The target is the protein with UniProt accession Q9YDZ1, or possibly one domain of it: MVQGLPGEFEDYLYRVIASLYRYAERLVVVDYPSSPTRRSIDLIVSLPGSRVVLIKAIYDASLISKKEVEELSAVANSLGVSAVIIAERMGREDLLTGVVYDRYGVNMVNLETFENFVSGREEVYVTRYKDIYTVSISSEKLREKRLEKGLSLGHLAYMLKTSRKSIYEYERGVMSPSVEKAEKLVDILGEEILEPIDILTSPRKPVSKRDFDKPEEALVGEKLLELGFKVSHAKRTVVDLVAGRSGEEGVGSRIMIVVKRSREGRERMMSRIMKGVKMGSILSSSLYAVVNREEKSLIKDIDYTKTIVKDVREFINDVSRGRVEENEE

The site consists of a loop and neighboring helices, where hydrophobic side chains lie among charged ones. A 95-residue minibinder meets it with its first and third helices.

The starting binder: SPEELREAIERFYEAIRIVLEAFELEEQGRLEEAMEKYREAVRILEEVLKELEKVLPRIDSEEERKAVERVIEFLREAIELWLEFVEELEKQLGE

Predicted complex (target, then binder):
């Protein structure tokens, strides 16, 4: 038995890694910051079909704050990838297998549910929202099967012991039935009305306020926003900024940026760069290290084929080239 | 004081847009115009700094005082950085 929260987190993280190793095409551990309760991302996995997923893995999800989850969500949204929380409980309540939970707008499932989903062994149909378990149904197939059976809204409502309005709302997709109601619907209309939940969708979250730690970050971030990138500041992972922009072929480009901090020594900066390279490789993302001109000598021992070292002016010029070329007369 | 911080942030981003304009002028070889834009941005931040420094002694909350102090330090760093841009352009023009 490991004492304290850090040991418990490491044991669970290893369980998640060991489980996912069979299914992931690639897996990168993100171990920065070193404290598990302070970092927003623990794992990045590439699943078959080129699906990249950012994972927060924590045994008890009540121990993560809104700040960590909001950063996870924002980073995933900016990069155009999925995010999920893998946990076994929320406070005193164990997470049920086959149920999708919500934690600040991010899908949360237990490990068995995630395994069953990615392996193709089982689909997921049930969501827990507040105190209610609901079942995902296809509004279109519900209406189609009801009409095939010759049932009016009123007849079906009577059979379910619910209101005509509820059936109407199910068919319009604005309401999902409880588990009890869904079981009756399946008995009457067949399993075809069930709609699997894709737990790996991109989180939908408004971009948080521009809360940059350094003036260089603000210039970089605002320029990327001007160029049409989605941009997020990150405080709880390896990189300081992430940016993504859709292209005609899908995700057009991803940029990850490490900005040298005022009091950061060479060793810490180099460590973040090395970890950022690993993160970037699985995300197919360029990694920039932004330093001032006088500080470039602090990072001379890096692999320049994997990291682009620029000052702010040089960075801005690099990313602006496409915009300047697009404005040719 | 939260109102003063919000206004300071808004003015900072106004100045940021001016600096981004200066970068574009610099790319076009219009170095004197770029230098004037950098100086305009610095003046905006210097005005914001003066206002925040007047407010700082009147803040009772330690948490709020630390927040204002962080913004002051951030603005000083921005001014220093933008003046470095001006200095570099002055060297280019002197050649």
């Amino acid at each position: 038995m490991v004492q304290g929260l850090p040991g418990e987190f490491e044991d669970y993280l290893y369980r998640v890694i060991a489980s996912l190793y069979r299914y992931a095409e690639r897996l990168v551990v993100v171990d920065y910051p070193s404290s598990p309760t302070r970092r927003s991302i623990d794992l990045i996995v590439s699943l078959p079909g080129s699906r990249v997923v950012l994972i927060k893995a924590i045994y008890d999800a009540s121990l993560i704050s809104k700040k960590e989850v909001e950063e996870l969500s924002a980073v995933a949204n900016s990069l155009g990838v999925s995010a999920v929380i893998i946990a076994e409980r929320m406070g005193r309540e164990d997470l049920l297998t086959g149920v999708v939970y919500d934690r600040y707008g991010v899908n949360m499932v237990n490990l068995e549910t995630f395994e069953n989903f990615v392996s193709g062994r089982e689909e997921v149909y049930v969501t827990r929202y507040k105190d209610i378990y609901t079942v995902s149904i296809s509004s279109e197939k519900l209406r189609e099967k009801r009409l095939e059976k010759g049932l009016s809204l009123g007849h079906l409502a009577y059979m379910l012991k619910t209101s005509r309005k509820s059936i109407y709302e199910y068919e319009r997709g604005v309401m999902s039935p409880s588990v009890e109601k869904a079981e009756k619907l399946v008995d009457i209309l067949g399993e075809e009305i069930l709609e699997p939940i894709d737990i790996l969708t991109s989180p939908r979250k408004p971009v948080s306020k521009r809360d940059f730690d350094k003036p260089e970050e603000a210039l970089v971030g605002e320029k990327l926003l001007e160029l049409g990138f989605k941009v997020s500041h990150a405080k709880r992972t390896v990189v300081d900024l992430v940016a993504g922009r859709s292209g005609e072929e899908g995700v057009g480009s991803r940029i990850m940026i490490v900005v040298k901090r005022s009091r950061e020594g060479r060793e810490r900066m180099m460590s973040r760069i090395m970890k950022g390279v690993k993160m970037g490789s699985i995300l197919s993302s360029s990694l920039y290290a932004v330093v001032n001109r006088e500080e470039k000598s602090l990072i001379k021992d890096i692999d320049y084929t994997k990291t682009i070292v620029k000052d702010v002016r040089e960075f801005i010029n690099d990313v602006s080239r496409g915009r300047v070329e697009e404005n040719e007369e | 004081s939260p109102e003063e911080l919000r206004e300071a942030i808004e003015r900072f981003y106004e100045a940021i847009r001016i600096v981004l304009e200066a970068f574009e002028l610099e790319e076009q070889g219009r170095l004197e115009e770029a230098m004037e834009k950098y100086r305009e941005a610095v003046r905006i931040l210097e005005e914001v700094l003066k206002e925040l420094e007047k407010v700082l002694p009147r803040i009772d909350s330690e948490e709020e005082r630390k927040a204002v102090e962080r913004v002051i330090e951030f603005l000083r760093e921005a001014i220093e950085l933008w003046l470095e841009f001006v200095e570099e352009l002055e060297k280019q023009l002197g050649e």

All structures and binding changes here come from a computational model judging predicted interfaces, not from measurement. Each variant is built on and compared with the best design so far, the incumbent.

## Variant 1: E24Y/W82Y

In the binder's first helix, Glu24 forms salt bridges with target Lys223 and Arg323 but sits near the like-charged Glu226. Trp82, in the third, grazes target Leu219. Computed binding holds steady, and the starting design stays.

Tyr24 finds no lasting partner, while Tyr82 still grazes Leu219. Relief from repulsion may offset the lost bridges.

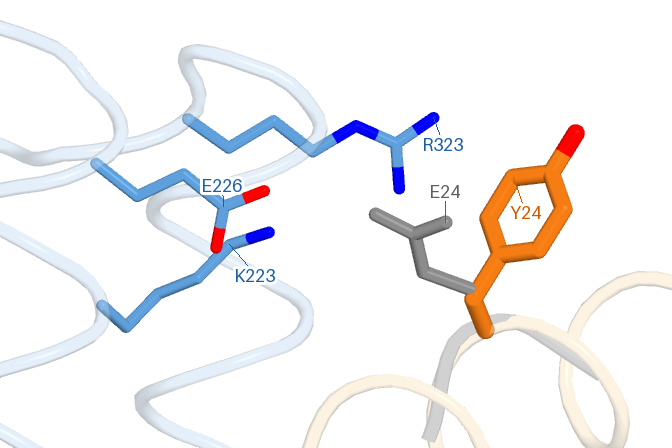
E24Y, with the old side chain gray, the new one orange, and target Lys223, Glu226 and Arg323 blue. The close-ups each come from a single predicted structure, whose polar contacts are dashed; the text goes by what most predictions agree on, which may be fewer bonds.

## Variant 2: F12L/F23W/W82Y

Besides Trp82, this changes two first-helix residues: Phe12, touching target Ala218, and Phe23, nestled against Leu219, Val312, Arg313 and Ile316. The calculation strongly disfavors the set.

Leu12 makes no stable contact and Trp23 loses Leu219, although binder Leu20 and Tyr82 now reach it. Tryptophan may be too bulky here, but its effect is not isolated.

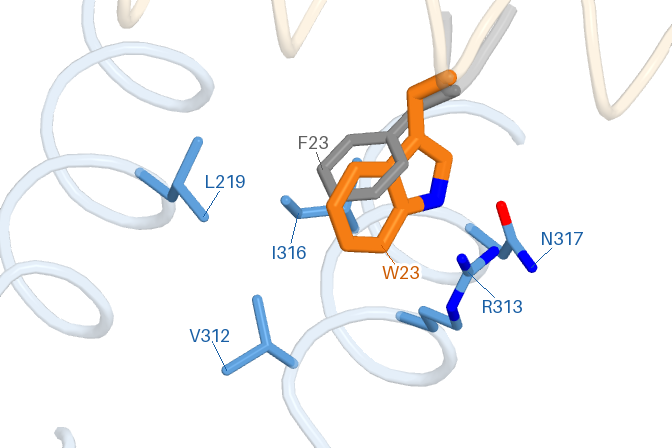
F23W among target Leu219, Val312, Arg313 and Ile316.

## Variant 3: F12I/I16N

Binder Phe12 and Ile16 share target Ala218, and Ile16 also meets Leu219 and Glu222. Computed binding is essentially unchanged, so neither substitution is kept.

Ile12 reaches target Phe212, and Asn16 hydrogen-bonds to Glu222. These gains may balance losses elsewhere, including binder Tyr13's hydrogen bond to the target backbone.

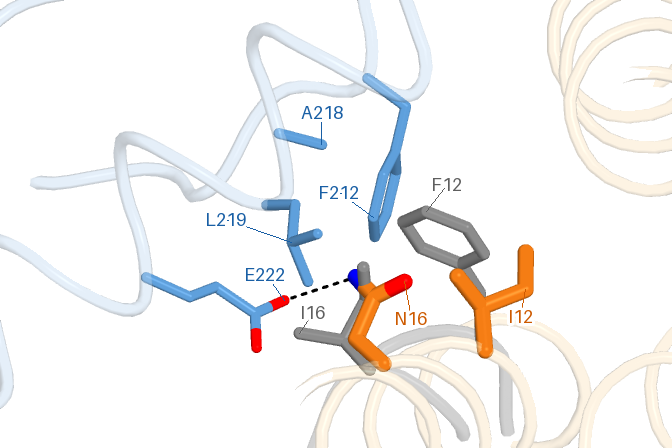
F12I/I16N with target Phe212, Ala218, Leu219 and Glu222.

## Variant 4: F12I/L20M

Binder Phe12 rests on target Ala218, while Leu20 lies along Glu222 and Lys223. Computed binding goes up, making this the incumbent.

Ile12 has no consistent partner, but Met20 adds target Leu219 and Glu226 to leucine's contacts. Binder Phe74 gains Phe212 and Ala218, and binder Glu77 pairs with Lys214. Either methionine's reach or room freed at position 12 could be responsible.

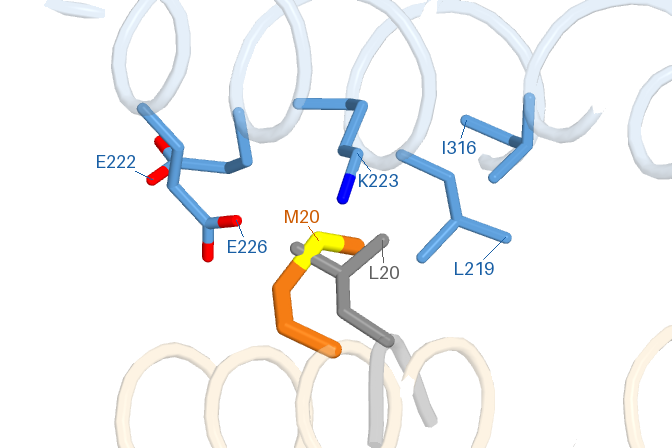
L20M beside target Leu219, Glu222, Lys223 and Glu226.

## Variant 5: M20K

The binder's Met20 spans target Leu219, Glu222, Lys223 and Glu226. With lysine there, computed binding goes down sharply.

The model cannot place this binder reliably, so its contacts are unknown. Partly burying a positive charge beside Leu219 and Lys223 probably costs more than the nearby glutamates repay.

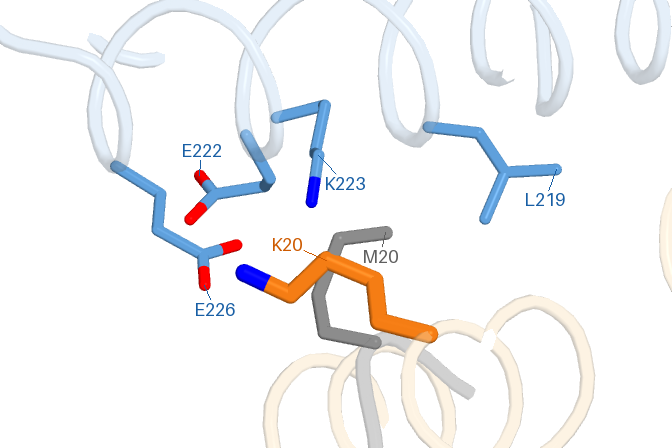
M20K with target Leu219, Glu222, Lys223 and Glu226.

## Variant 6: I9F/W82Y

In the incumbent, Ile9 has no regular target contact, and Trp82 leans on target Leu219. The pair is favored by the calculation and carried forward.

Phe9 remains unengaged, and Tyr82 keeps Leu219. Binder Ile16 regains Leu219, while Phe74 trades target Ala218 for Asp213. The benefit may be indirect, as the substituted residues' contacts do not explain it.

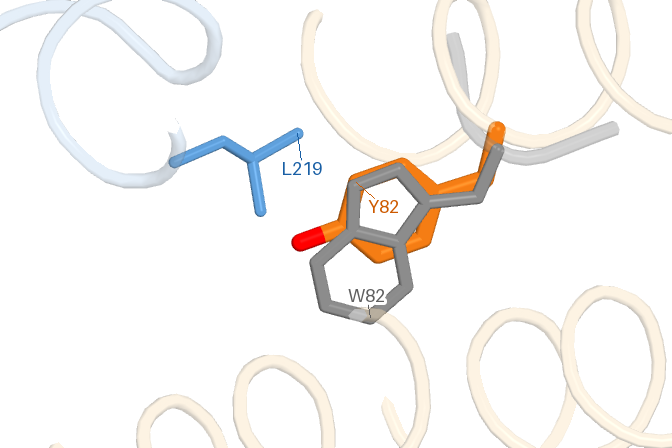
W82Y next to target Leu219.

## Variant 7: F9W/M20L/E27D

Along the first helix, Phe9 lacks a partner, Met20 covers the patch around target Leu219, and Glu27 brushes Ser320. The calculation shows no real preference, and the incumbent stands.

Trp9 skims target Phe212, Leu20 exchanges Glu226 for Ile316, and Asp27 forms a salt bridge with Arg321. Binder Tyr82 loses Leu219, so gains and losses may cancel.

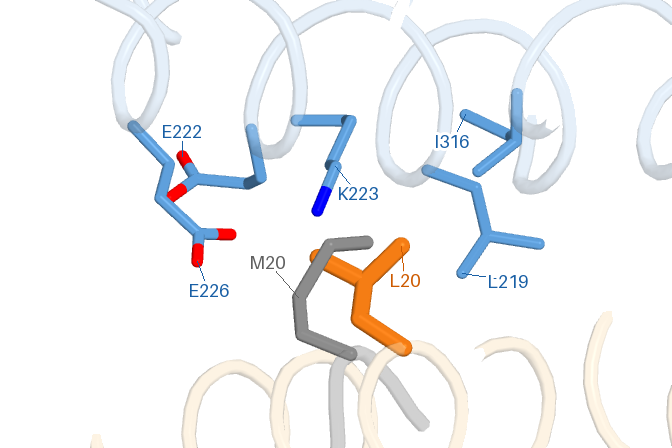
M20L amid target Leu219, Lys223, Glu226 and Ile316.

## Variant 8: F9I/M20I/V71I

Of these binder residues, only Met20 steadily touches the target, at Leu219, Glu222, Lys223 and Glu226. Computed binding stays level, and nothing is adopted.

Ile20 retains just Glu222 and Lys223. New contacts from binder Ile12 and Tyr13 to the target loop may compensate.

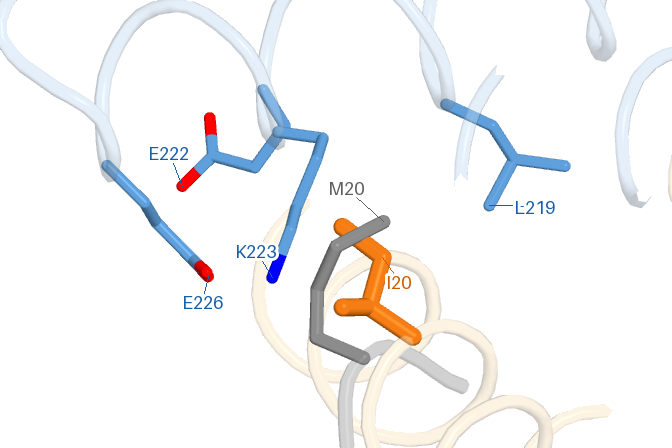
M20I facing target Leu219, Glu222, Lys223 and Glu226.

## Variant 9: F9I/M20L/E21R/L25R/A67Y

Binder Met20 occupies the same patch, whereas Phe9, Glu21, Leu25 and third-helix Ala67 make no persistent target contact. Computed binding goes up, and the whole set enters the incumbent.

Arg21 forms a salt bridge with target Glu226, despite nearby Lys223. Leu20 reaches Ile316, binder Ile9 and Ile12 settle against Phe212, and Tyr67 brushes that ring. Arg25 stays free. Better charge pairing and loop coverage are plausible causes that this variant cannot separate.

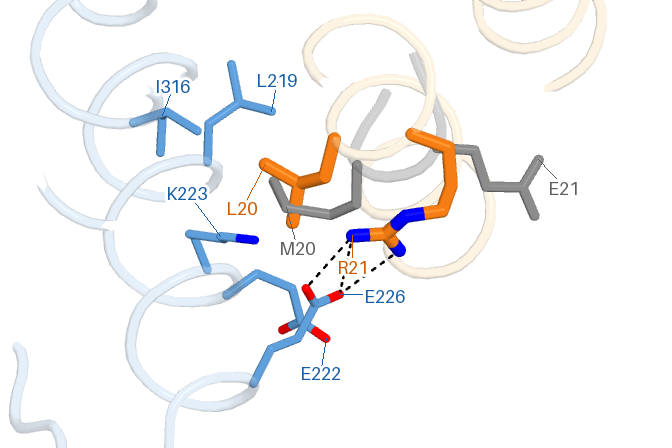
M20L/E21R with target Leu219, Lys223, Glu226 and Ile316.

## Variant 10: E27Y

Binder Glu27 now hydrogen-bonds to target Asn317 and pairs with Arg321. Tyrosine leaves computed binding about where it was and is not retained.

Tyr27 lies against both residues and hydrogen-bonds to each, perhaps making up for the salt bridge.

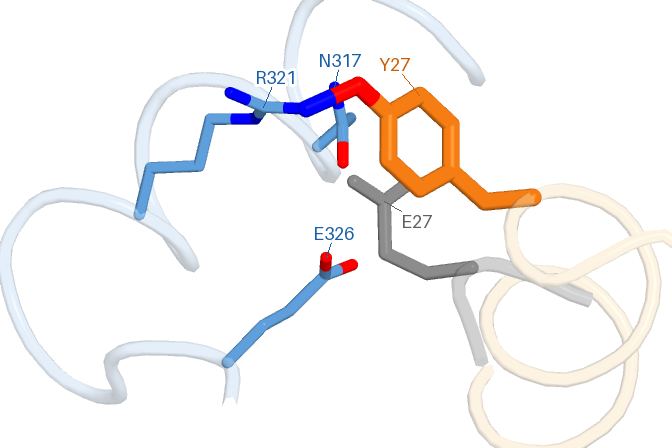
E27Y near target Asn317 and Arg321.

## Variant 11: L20I/K66E

Binder Leu20 touches target Leu219, Glu222, Lys223 and Ile316, while third-helix Lys66 has no fixed partner. This variant is slightly disfavored by the calculation.

Ile20 loses Leu219, Glu66 stays unengaged, and target Phe212 slips from binder Ile9, Ile12 and Phe74. Isoleucine's branching may fit less well, though variant 8 tolerates it and the charge reversal could also matter.

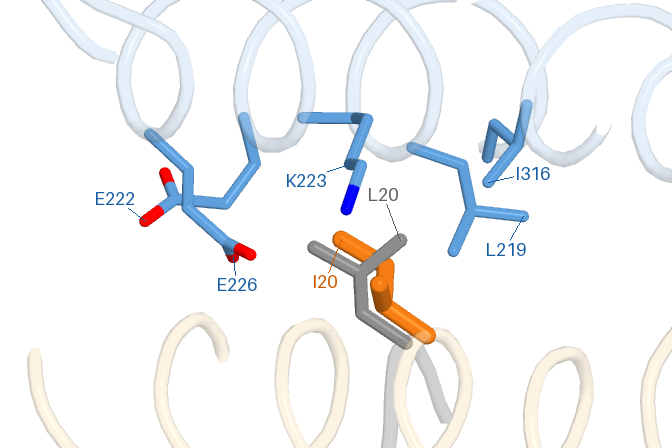
L20I alongside target Leu219, Glu222, Lys223 and Ile316.

## Variant 12: R21E/F23Y/R25L

Binder Arg21 pairs with target Glu226, Phe23 sits against Arg313 and Ile316, and Arg25 is free. Computed binding goes down steeply.

Glu21 loses the salt bridge, Leu25 finds no partner, and Tyr23 keeps the ring's contacts. Binder Leu20 loses Ile316, and Phe85 loses Val312. The added hydroxyl may disturb this largely hydrophobic cluster.

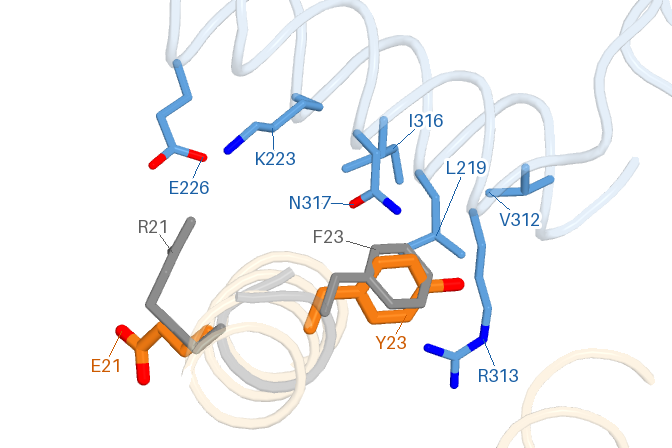
R21E/F23Y with target Glu226, Val312, Arg313 and Ile316.

## Variant 13: L81Y/E88D

On the binder's third helix, Leu81 contacts target Pro215 and Glu216, and Glu88 bridges to Arg313. The calculation disfavors the pair.

Tyr81 keeps both neighbors, but Asp88 loses the bridge, probably because it is shorter. Tyrosine's bulk may contribute too.

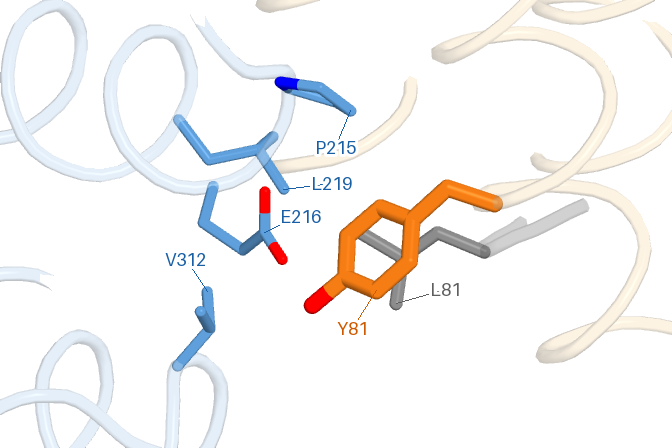
L81Y beside target Pro215 and Glu216.

## Variant 14: R17Q/R21E/R25L

Binder Arg17 and Arg21 form salt bridges with target Glu222 and Glu226, respectively, while Arg25 has no partner. Computed binding goes down slightly.

Both bridges disappear, and Gln17 only skims those glutamates. The cost may be small because the arginines also sit near the positive target residues Arg210 and Lys223. Since variant 12 shares R21E/R25L, its much larger drop points toward F23Y, without proving it.

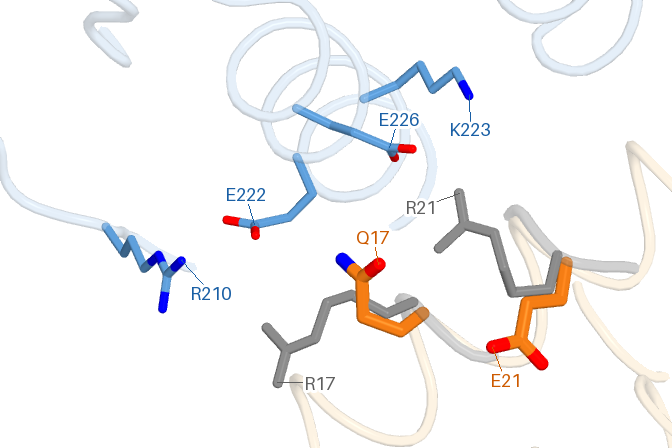
R17Q/R21E with target Arg210, Glu222, Lys223 and Glu226.

## What the target wants

Variant 9 is the best design, with a confidently predicted interface and computed binding far above the start. Its net substitutions are F12I/E21R/L25R/A67Y/W82Y.

Its sequence: SPEELREAIERIYEAIRIVLRAFEREEQGRLEEAMEKYREAVRILEEVLKELEKVLPRIDSEEERKYVERVIEFLREAIELYLEFVEELEKQLGE

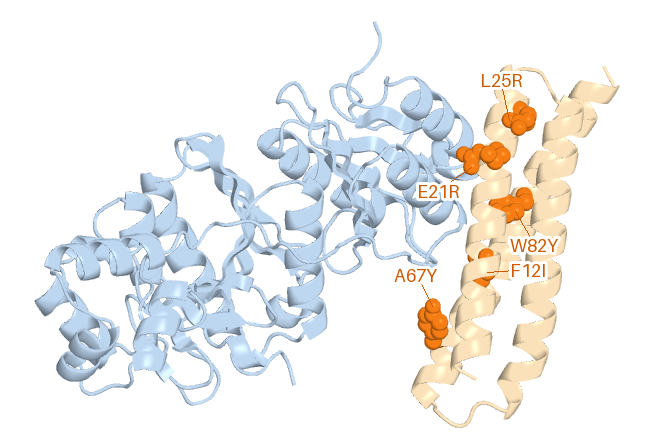
The final complex, with the target pale blue, the binder pale orange, and side chains differing from the start as orange spheres.

The predictions favor a hydrophobic stripe on the binder's first helix: Ile9 and Ile12 against target Phe212, Ile16, Val19 and Leu20 around Leu219, and Phe23 against Arg313 and Ile316. Methionine also suits position 20. From the third helix, Phe74, Ala78 and Leu81 cover target Pro215, and Phe85 meets Val312, though most of these go unvaried.

Around the rim, the favored design matches charges: binder Arg17 and Arg21 face target glutamates, while Glu24, Glu26, Glu27 and Glu88 face lysine or arginine. Positions 24 and 27 appear tolerant of tyrosine.

The clearest thing to avoid is lysine at binder position 20. On the less certain evidence of combined substitutions, the predictions also favor phenylalanine over tryptophan or tyrosine at 23, and keeping Leu81 together with the longer glutamate at 88.